# Reshaping a minibinder for thymidine kinase

The target is thymidine kinase: MFLENTVNHKEQFGWIEVICGSMFSGKTEELIRRLKRAQFAKQKVEIFKPSVDIRYNEDMVVSHDANEIRSTPVPAAANIPILADGCDVVGIDEAQFFDDEIVRVCNDLANKGIRVIVAGLDMDFKGNPFGPMPNLMATAEYVTKVHAICTRTGNLAQFSYRKAASDALVLLGETENYEPLSRAAYYKAMRSEKSQSTNTNKMEQLDFNSEDSNA

The starting minibinder is: MSYVQLILFQLKKLAKKFKDPELKKKVEEKIKKYESISDENLDEAVKVFTEILQLDEQQENLTGSEMMYRDYLKQQLKELARRRREKKKQ

Co-folded model of the target and the binder:
Amino acid sequence: MFLENTVNHKEQFGWIEVICGSMFSGKTEELIRRLKRAQFAKQKVEIFKPSVDIRYNEDMVVSHDANEIRSTPVPAAANIPILADGCDVVGIDEAQFFDDEIVRVCNDLANKGIRVIVAGLDMDFKGNPFGPMPNLMATAEYVTKVHAICTRTGNLAQFSYRKAASDALVLLGETENYEPLSRAAYYKAMRSEKSQSTNTNKMEQLDFNSEDSNA
Amino acid sequence: MSYVQLILFQLKKLAKKFKDPELKKKVEEKIKKYESISDENLDEAVKVFTEILQLDEQQENLTGSEMMYRDYLKQQLKELARRRREKKKQ
């Protein structure tokens, strides 16, 4: 049993929770679930997201049939502390699209006694770390990785796979271009695409690069 | 902050990340023209934003993060165009 509760109440520190995973893994739904529980407990909550969006008073980040929690688009991470004044809990969605300043902002909010819940993609579609997410995951007290279901195998999916562009996809192009894949399906798909492009280029390069002719 | 102001902010962020110097110059010229546009001219804002995203598509050696960011911007632009159509019906 831990006996430090009475001492720590006087300092009133918050903390950081990170919800990470691929596209279609339910990160936003989990963020909303946690924020609704905070609202039920009479806490003041706000959700922020990066503003490619527009000053938005009608965007709703909601689960079906529950209390609506509106997201506030912000142009920069530095806007969040100003708009979060008086909040008990701050949600941050699409955190992968913020610059690294979001890491400092989340820590500052937590140090002021605010519970900070961050949702974002941990990897881009090439499997590389996404923006500030590794540093957010490192500084957070809690990290939850959520999974989608692989569209090709039905296993748990942790990768966002970007489908090869077609003329129609280039014109429409956005989230419809992605599917969640398991590790096995993801690397099979990536290897198949690379082999198709590489075999074409490799066949031409091998014909071109006869070593004896160039030496 | 108005729609146009927020869009301008995002376009400037994208322009700073352009790697190709000739494409970056074209983007900066489009942004300069756009800065003179009224906040109420959403049709022109959507047009300029679309043109800049097309220039971004011409860039080479983009990371997966940069390509996903472009796709996110396209989705936001599509939603903006949808709202414009709904407003005109009223």

All structures and changes in binding described here are computed predictions, not measurements.

## Helix 4 beside the target's Arg162

Is it true that mutating the binder's Arg70 to Pro leaves binding unaffected?

Result: No, predicted binding drops. Arg70, in helix 4, sits near another positive charge, the target's Arg162. Proline removes that repulsion but makes no lasting contact, and the binder shifts. It cannot donate a backbone hydrogen bond, so it probably disrupts the helix.

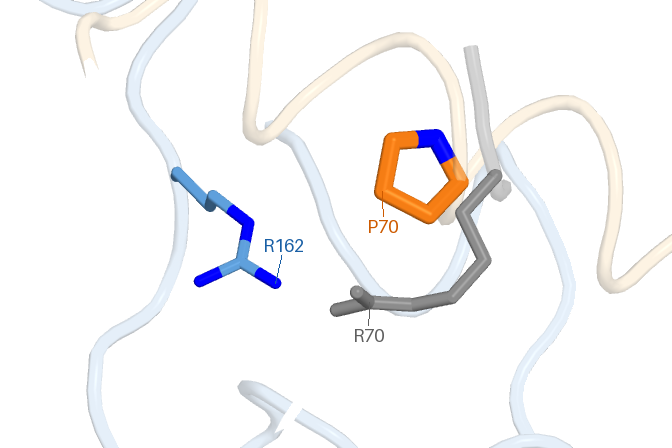
Arg70 to Pro near target Arg162, with the old side chain gray, the new one orange and target residues blue. Only one of the repeated predictions is pictured each time, with dashes for its possible hydrogen bonds; some don't hold up in repeat predictions, and the text doesn't count them.

## Helix 1 and the target's Ser51 loop

Does Gln10 to Asn make the binder less effective?

Result: No, it is predicted to be more effective, and becomes the best design so far. The shorter amide keeps its packing against target Ser51 and Val52 and its hydrogen bond to the Ser51 backbone, while adding one to the serine's side chain. As the binder resettles, its Tyr72 hydrogen-bonds to target Glu94, and its Gln76 to the Ser51 backbone.

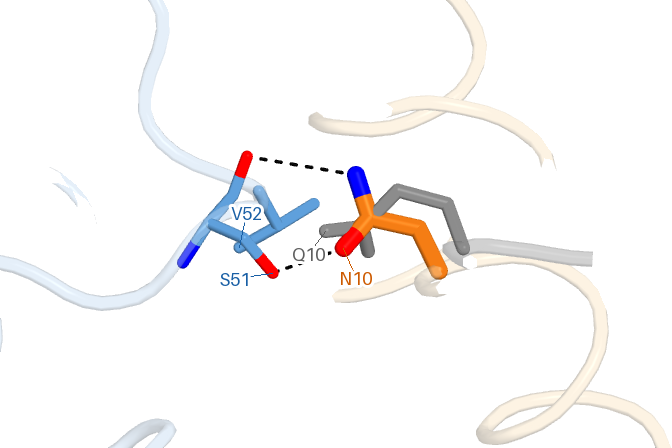
Gln10 to Asn by target Ser51 and Val52, with the old binder overlaid on the new pose.

How does Tyr3 to Phe affect recognition of the target?

Result: Predicted recognition is essentially the same, so Tyr3 stays. Tyrosine grazes target Ile54 and Glu58, while phenylalanine rests against Ile54. The hydroxyl seems to contribute little.

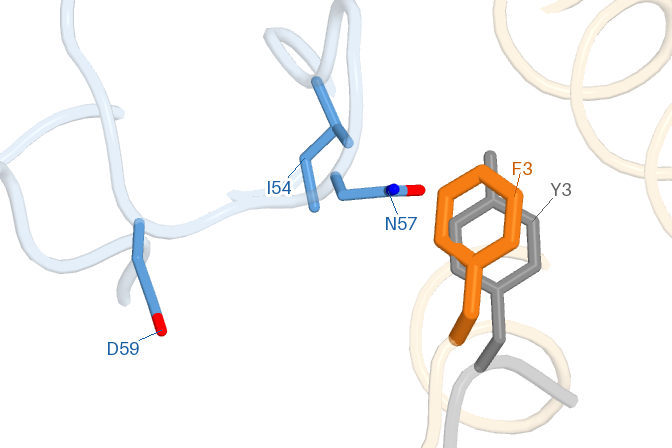
Tyr3 to Phe near target Ile54, Asn57 and Asp59.

Is a candidate with Tyr3 to Leu, Leu6 to Gly and Asn10 to Ala worse than the best design so far?

Result: No, they are comparable in the model, and nothing is carried forward. Packing on target Ser51 fades, and the hydrogen bonds from binder positions 10, 72 and 76 disappear. In the shifted pose, the binder's Leu3 and Met1 meet target Asp53 and Ile54, respectively, which may compensate.

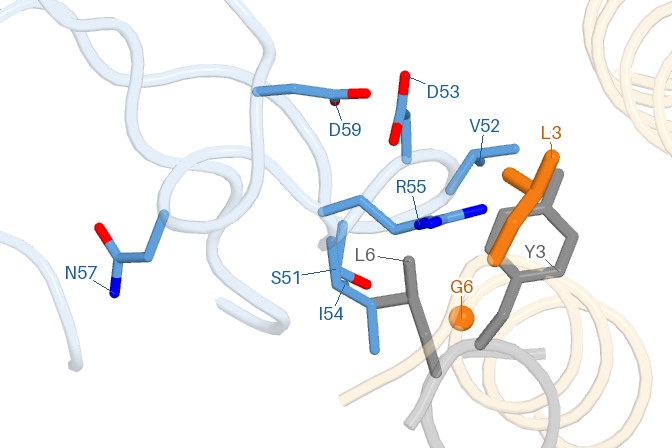
Tyr3 to Leu and Leu6 to Gly along target Ser51 through Arg55.

## The binding face of helix 4 and its neighbours

Would Tyr69 to Lys leave binding unchanged?

Result: No, binding is expected to drop. Both side chains lie against target Val52 and Phe97, but that greasy patch probably suits an aromatic ring better than a charged chain. Binder Tyr72 also loses its hydrogen bond to target Glu94.

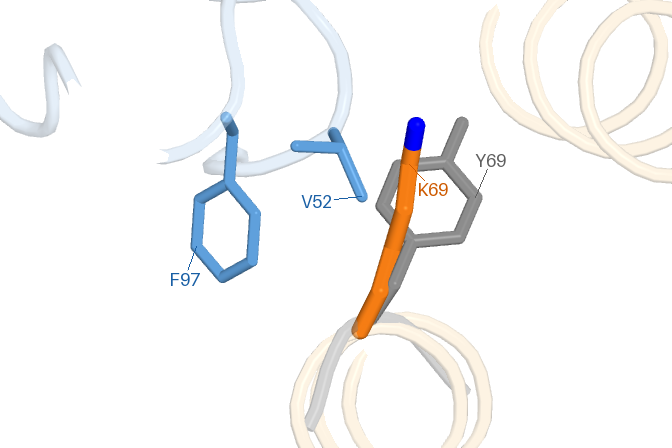
Tyr69 to Lys beside target Val52 and Phe97.

Do Gln76 to Tyr, Leu77 to Ala and Ala81 to Glu make the binder less effective?

Result: Yes, predicted binding is weaker. Position 76 trades its hydrogen bond to the target's Ser51 backbone for packing against Ile54. Positions 77 and 81 both lose touch with target Phe208, and the binder moves. Either the polar or the hydrophobic loss could be responsible.

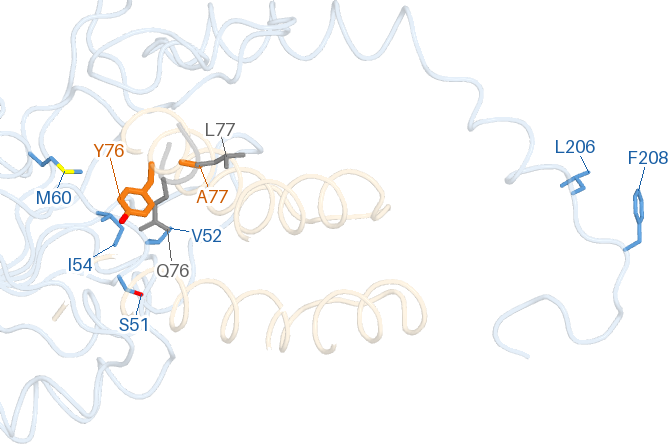
Gln76 to Tyr and Leu77 to Ala near target Ser51, Ile54 and Phe208.

What happens to recognition with Asp71 to Asn, Gln76 to Met and Glu79 to Lys?

Result: Predicted recognition suffers badly. The candidate cannot be placed reliably, so its contacts are unknown. Neutral asparagine cannot reproduce Asp71's salt bridge to target Arg162, nor methionine Gln76's hydrogen bond to the target's Ser51 backbone. Glu79 has no stable contact to lose.

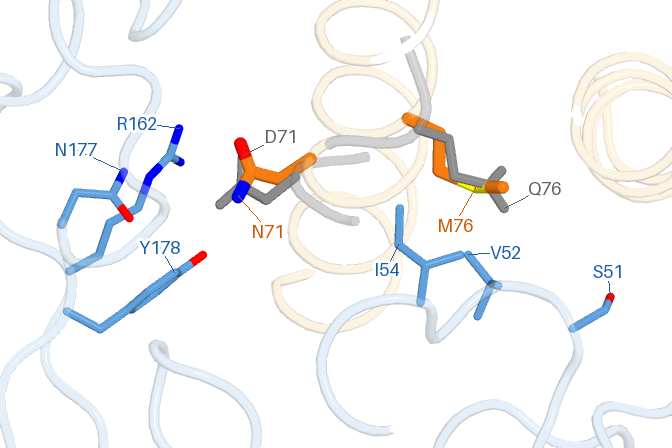
Gln76 to Met and Asp71 to Asn, with target Ser51, Arg162 and Tyr178.

Is Asp71 to Leu alone worse than the best design so far?

Result: Yes, its computed binding is worse. Aspartate pairs with target Arg162 and hydrogen-bonds to Tyr178. Leucine instead leans on target Phe125 and Tyr178 in a shifted pose, and the added hydrophobic contact apparently cannot replace those polar bonds.

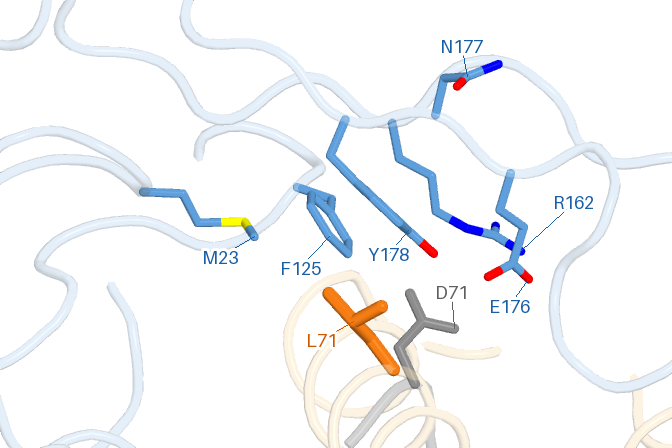
Asp71 to Leu among target Phe125, Arg162 and Tyr178.

Is it true that Leu6 to Lys, Ala81 to Pro and Arg82 to Phe leave binding unaffected?

Result: No, modelled binding drops. Position 6 leaves target Ser51 and only brushes Asp53 and Arg55, while binder Asn10 loses its bond to the Ser51 side chain. Neither Pro81 nor Phe82 holds the target, and proline may distort helix 4. New packing on target Ile54 evidently falls short of compensating.

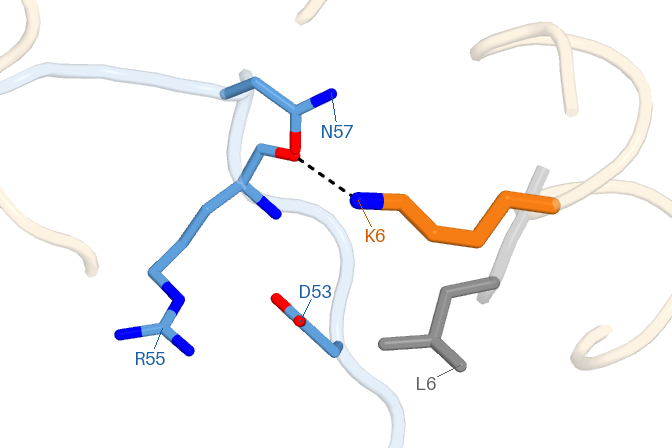
Leu6 to Lys near target Asp53 and Arg55, with the old binder overlaid on the new pose.

Does Leu73 to Tyr render the binder less effective?

Result: Yes, it is predicted to bind less well. Either residue touches target Val52, but with tyrosine the binder shifts, separating its Tyr69 from Val52 and breaking its Tyr72 bond to target Glu94. The larger ring may crowd its neighbours.

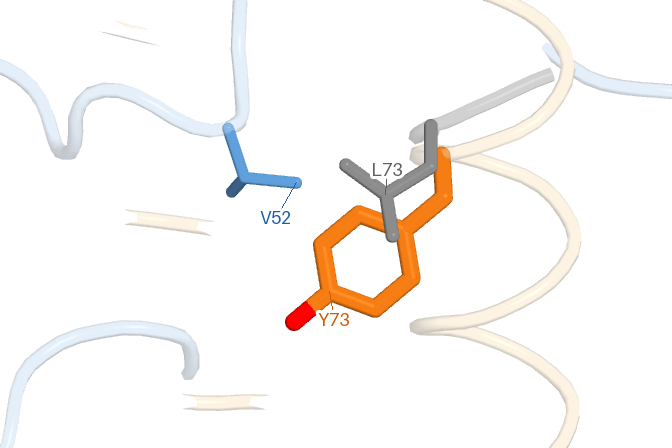
Leu73 to Tyr beside target Val52.

How do Ser65 to Val, Tyr69 to Trp and Gln76 to Leu affect recognition?

Result: Predicted recognition falls sharply, and no dependable binding arrangement emerges. Valine and leucine lack the polar side chains that bond to target Asp124 and the Ser51 backbone, and tryptophan may be too bulky beside target Val52 and Phe97. Their individual effects cannot be separated.

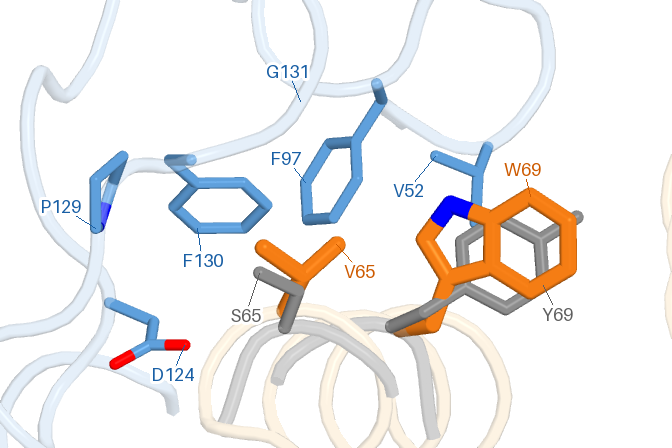
Ser65 to Val and Tyr69 to Trp, overlaid on the earlier pose, near target Val52, Phe97 and Asp124.

## Around the target's Asp124 and Tyr178

Is a candidate with Lys13 to Phe, Ser65 to Gly and Lys88 to Arg worse than the best design so far?

Result: No, it is predicted to be better, and all three mutations are carried forward. In helix 1, Lys13 only skims target Pro75 and Phe97, whereas Phe13 settles against Asp99. Gly65 keeps the backbone hydrogen bond to target Asp124, giving up serine's side-chain bond and its contact with Phe130. Position 88 stays out of steady contact, and binder Tyr72 loses its bond to target Glu94. The new packing may help, but no mutation can be credited alone.

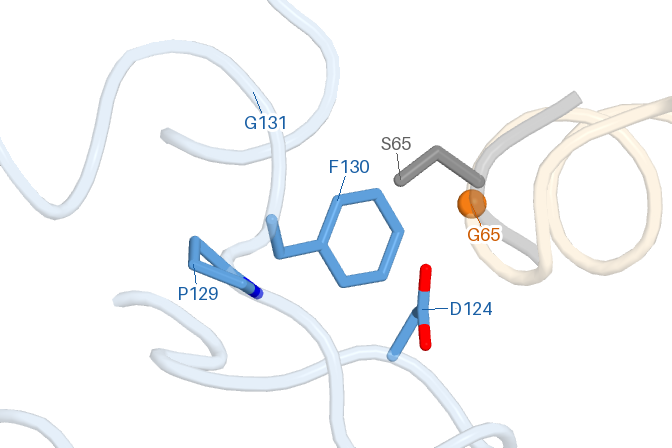
Ser65 to Gly beside target Asp124 and Phe130.

Would Phe13 to Trp, Asp71 to Trp and Gln76 to Thr leave binding as it is?

Result: No, predicted binding drops steeply. Trp13 loses contact with target Asp99, and Thr76 touches target Ile54 without bonding to the Ser51 backbone. Trp71 lies against target Met23, Glu176 and Tyr178 but forfeits the Arg162 salt bridge and Tyr178 hydrogen bond. Again, packing seems a poor substitute for polar pairing.

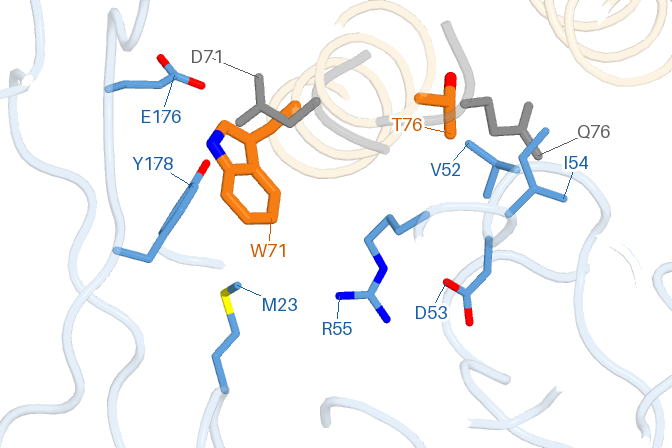
Asp71 to Trp and Gln76 to Thr near target Met23, Ile54 and Tyr178.

Do Tyr3 to Gln, Met68 to Gln and Lys78 to Gly weaken the binder?

Result: Yes, its modelled binding is weaker. Gln3 lets go of target Ile54, and Gly78 retains only a faint contact with target Leu172. Gln68 keeps methionine's neighbours and adds a hydrogen bond to the target's Phe125 backbone, but burying an amide among Phe125, Phe130 and Tyr178 may be costly.

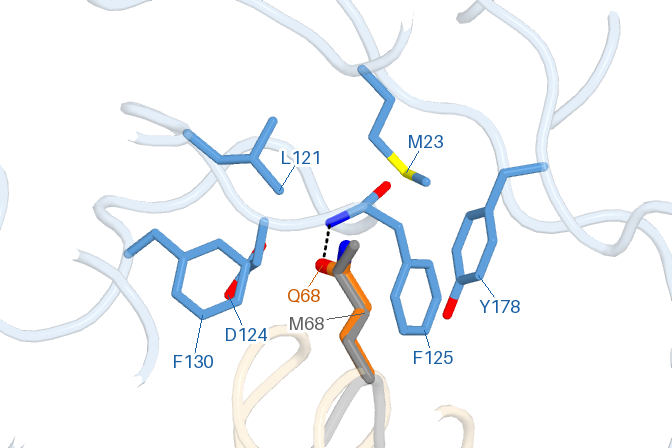
Met68 to Gln among target Asp124, Phe125, Phe130 and Tyr178.

## The target's charged stretch from Asp53 to Glu58

What do Leu73 to Met, Glu79 to Arg and Arg83 to Lys do to recognition?

Result: Predicted recognition suffers. Met73 has a looser hold on target Val52, Arg79 brings a positive charge close to target Arg55, and Lys83 touches target Glu58 without arginine's salt bridge. Poorer packing and poorer charge matching may both contribute.

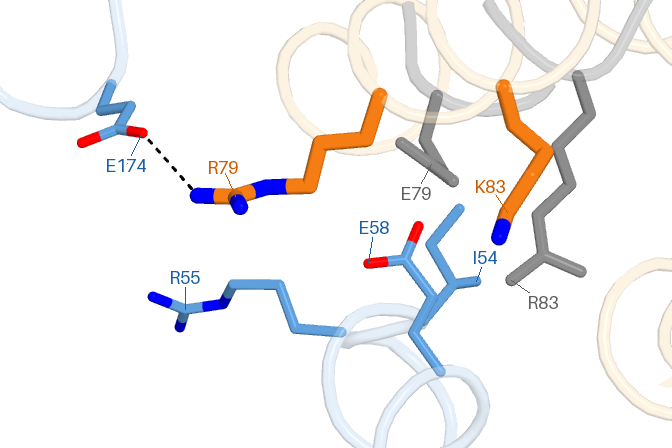
Glu79 to Arg and Arg83 to Lys near target Arg55 and Glu58.

Is a candidate with Tyr3 to Phe, Leu6 to Ala and Tyr72 to Lys worse than the best design so far?

Result: No, computed binding is better, and the mutations are kept. Positions 3 and 6 withdraw from target Ile54 and Ser51. Lys72 preserves tyrosine's packing against target Val52 and Phe97 and adds a salt bridge to Asp53. That bridge is a plausible source of the gain, although the lysine is never tested alone.

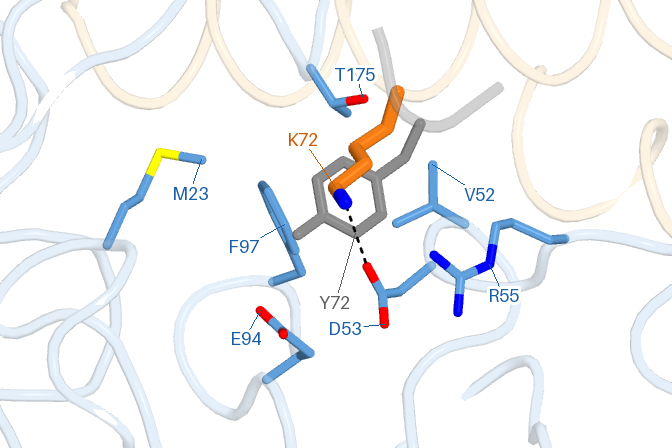
Tyr72 to Lys beside target Val52, Asp53 and Phe97.

## What this target wants from a binder

The best design overall combines Gln10 to Asn, Lys13 to Phe, Ser65 to Gly, Lys88 to Arg, Tyr3 to Phe, Leu6 to Ala and Tyr72 to Lys. It is predicted to bind far better than the start, with a confidently modelled interface.

Its sequence is: MSFVQAILFNLKFLAKKFKDPELKKKVEEKIKKYESISDENLDEAVKVFTEILQLDEQQENLTGGEMMYRDKLKQQLKELARRRREKRKQ

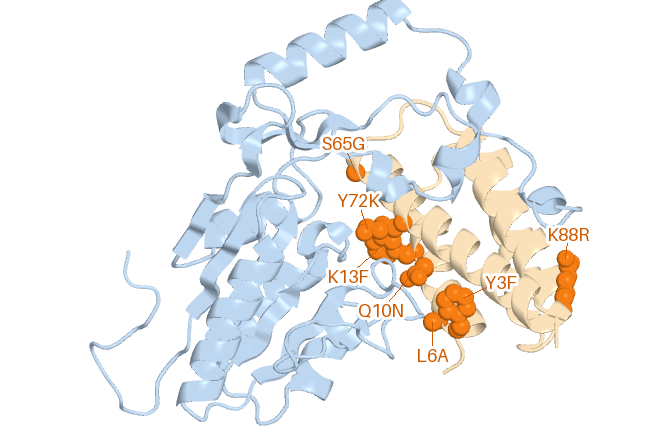
The final complex, with the target pale blue, the binder pale orange and side chains that differ from the start as orange spheres.

The predictions favor a hydrophobic face on helix 4: Met68 among the target's Phe125, Phe130 and Tyr178, Tyr69 and Leu73 against its Val52, and Leu77 against its Phe208. Around that face they favor matched charges, with Asp71 facing target Arg162 and Lys72 facing target Asp53, and the amides Asn10 and Gln76 bonding to the target's Ser51 loop. A small residue at binder position 65 maintains the backbone bond to target Asp124, while Phe13 adds packing at target Asp99. Binder position 3 appears tolerant.

They disfavor proline in helix 4, replacing Asp71, lysine at position 69 and a bulky ring at 73. On the less direct evidence of combined mutations, they also argue against replacing Gln76, making position 68 polar or placing a positive charge beside the target's Arg55.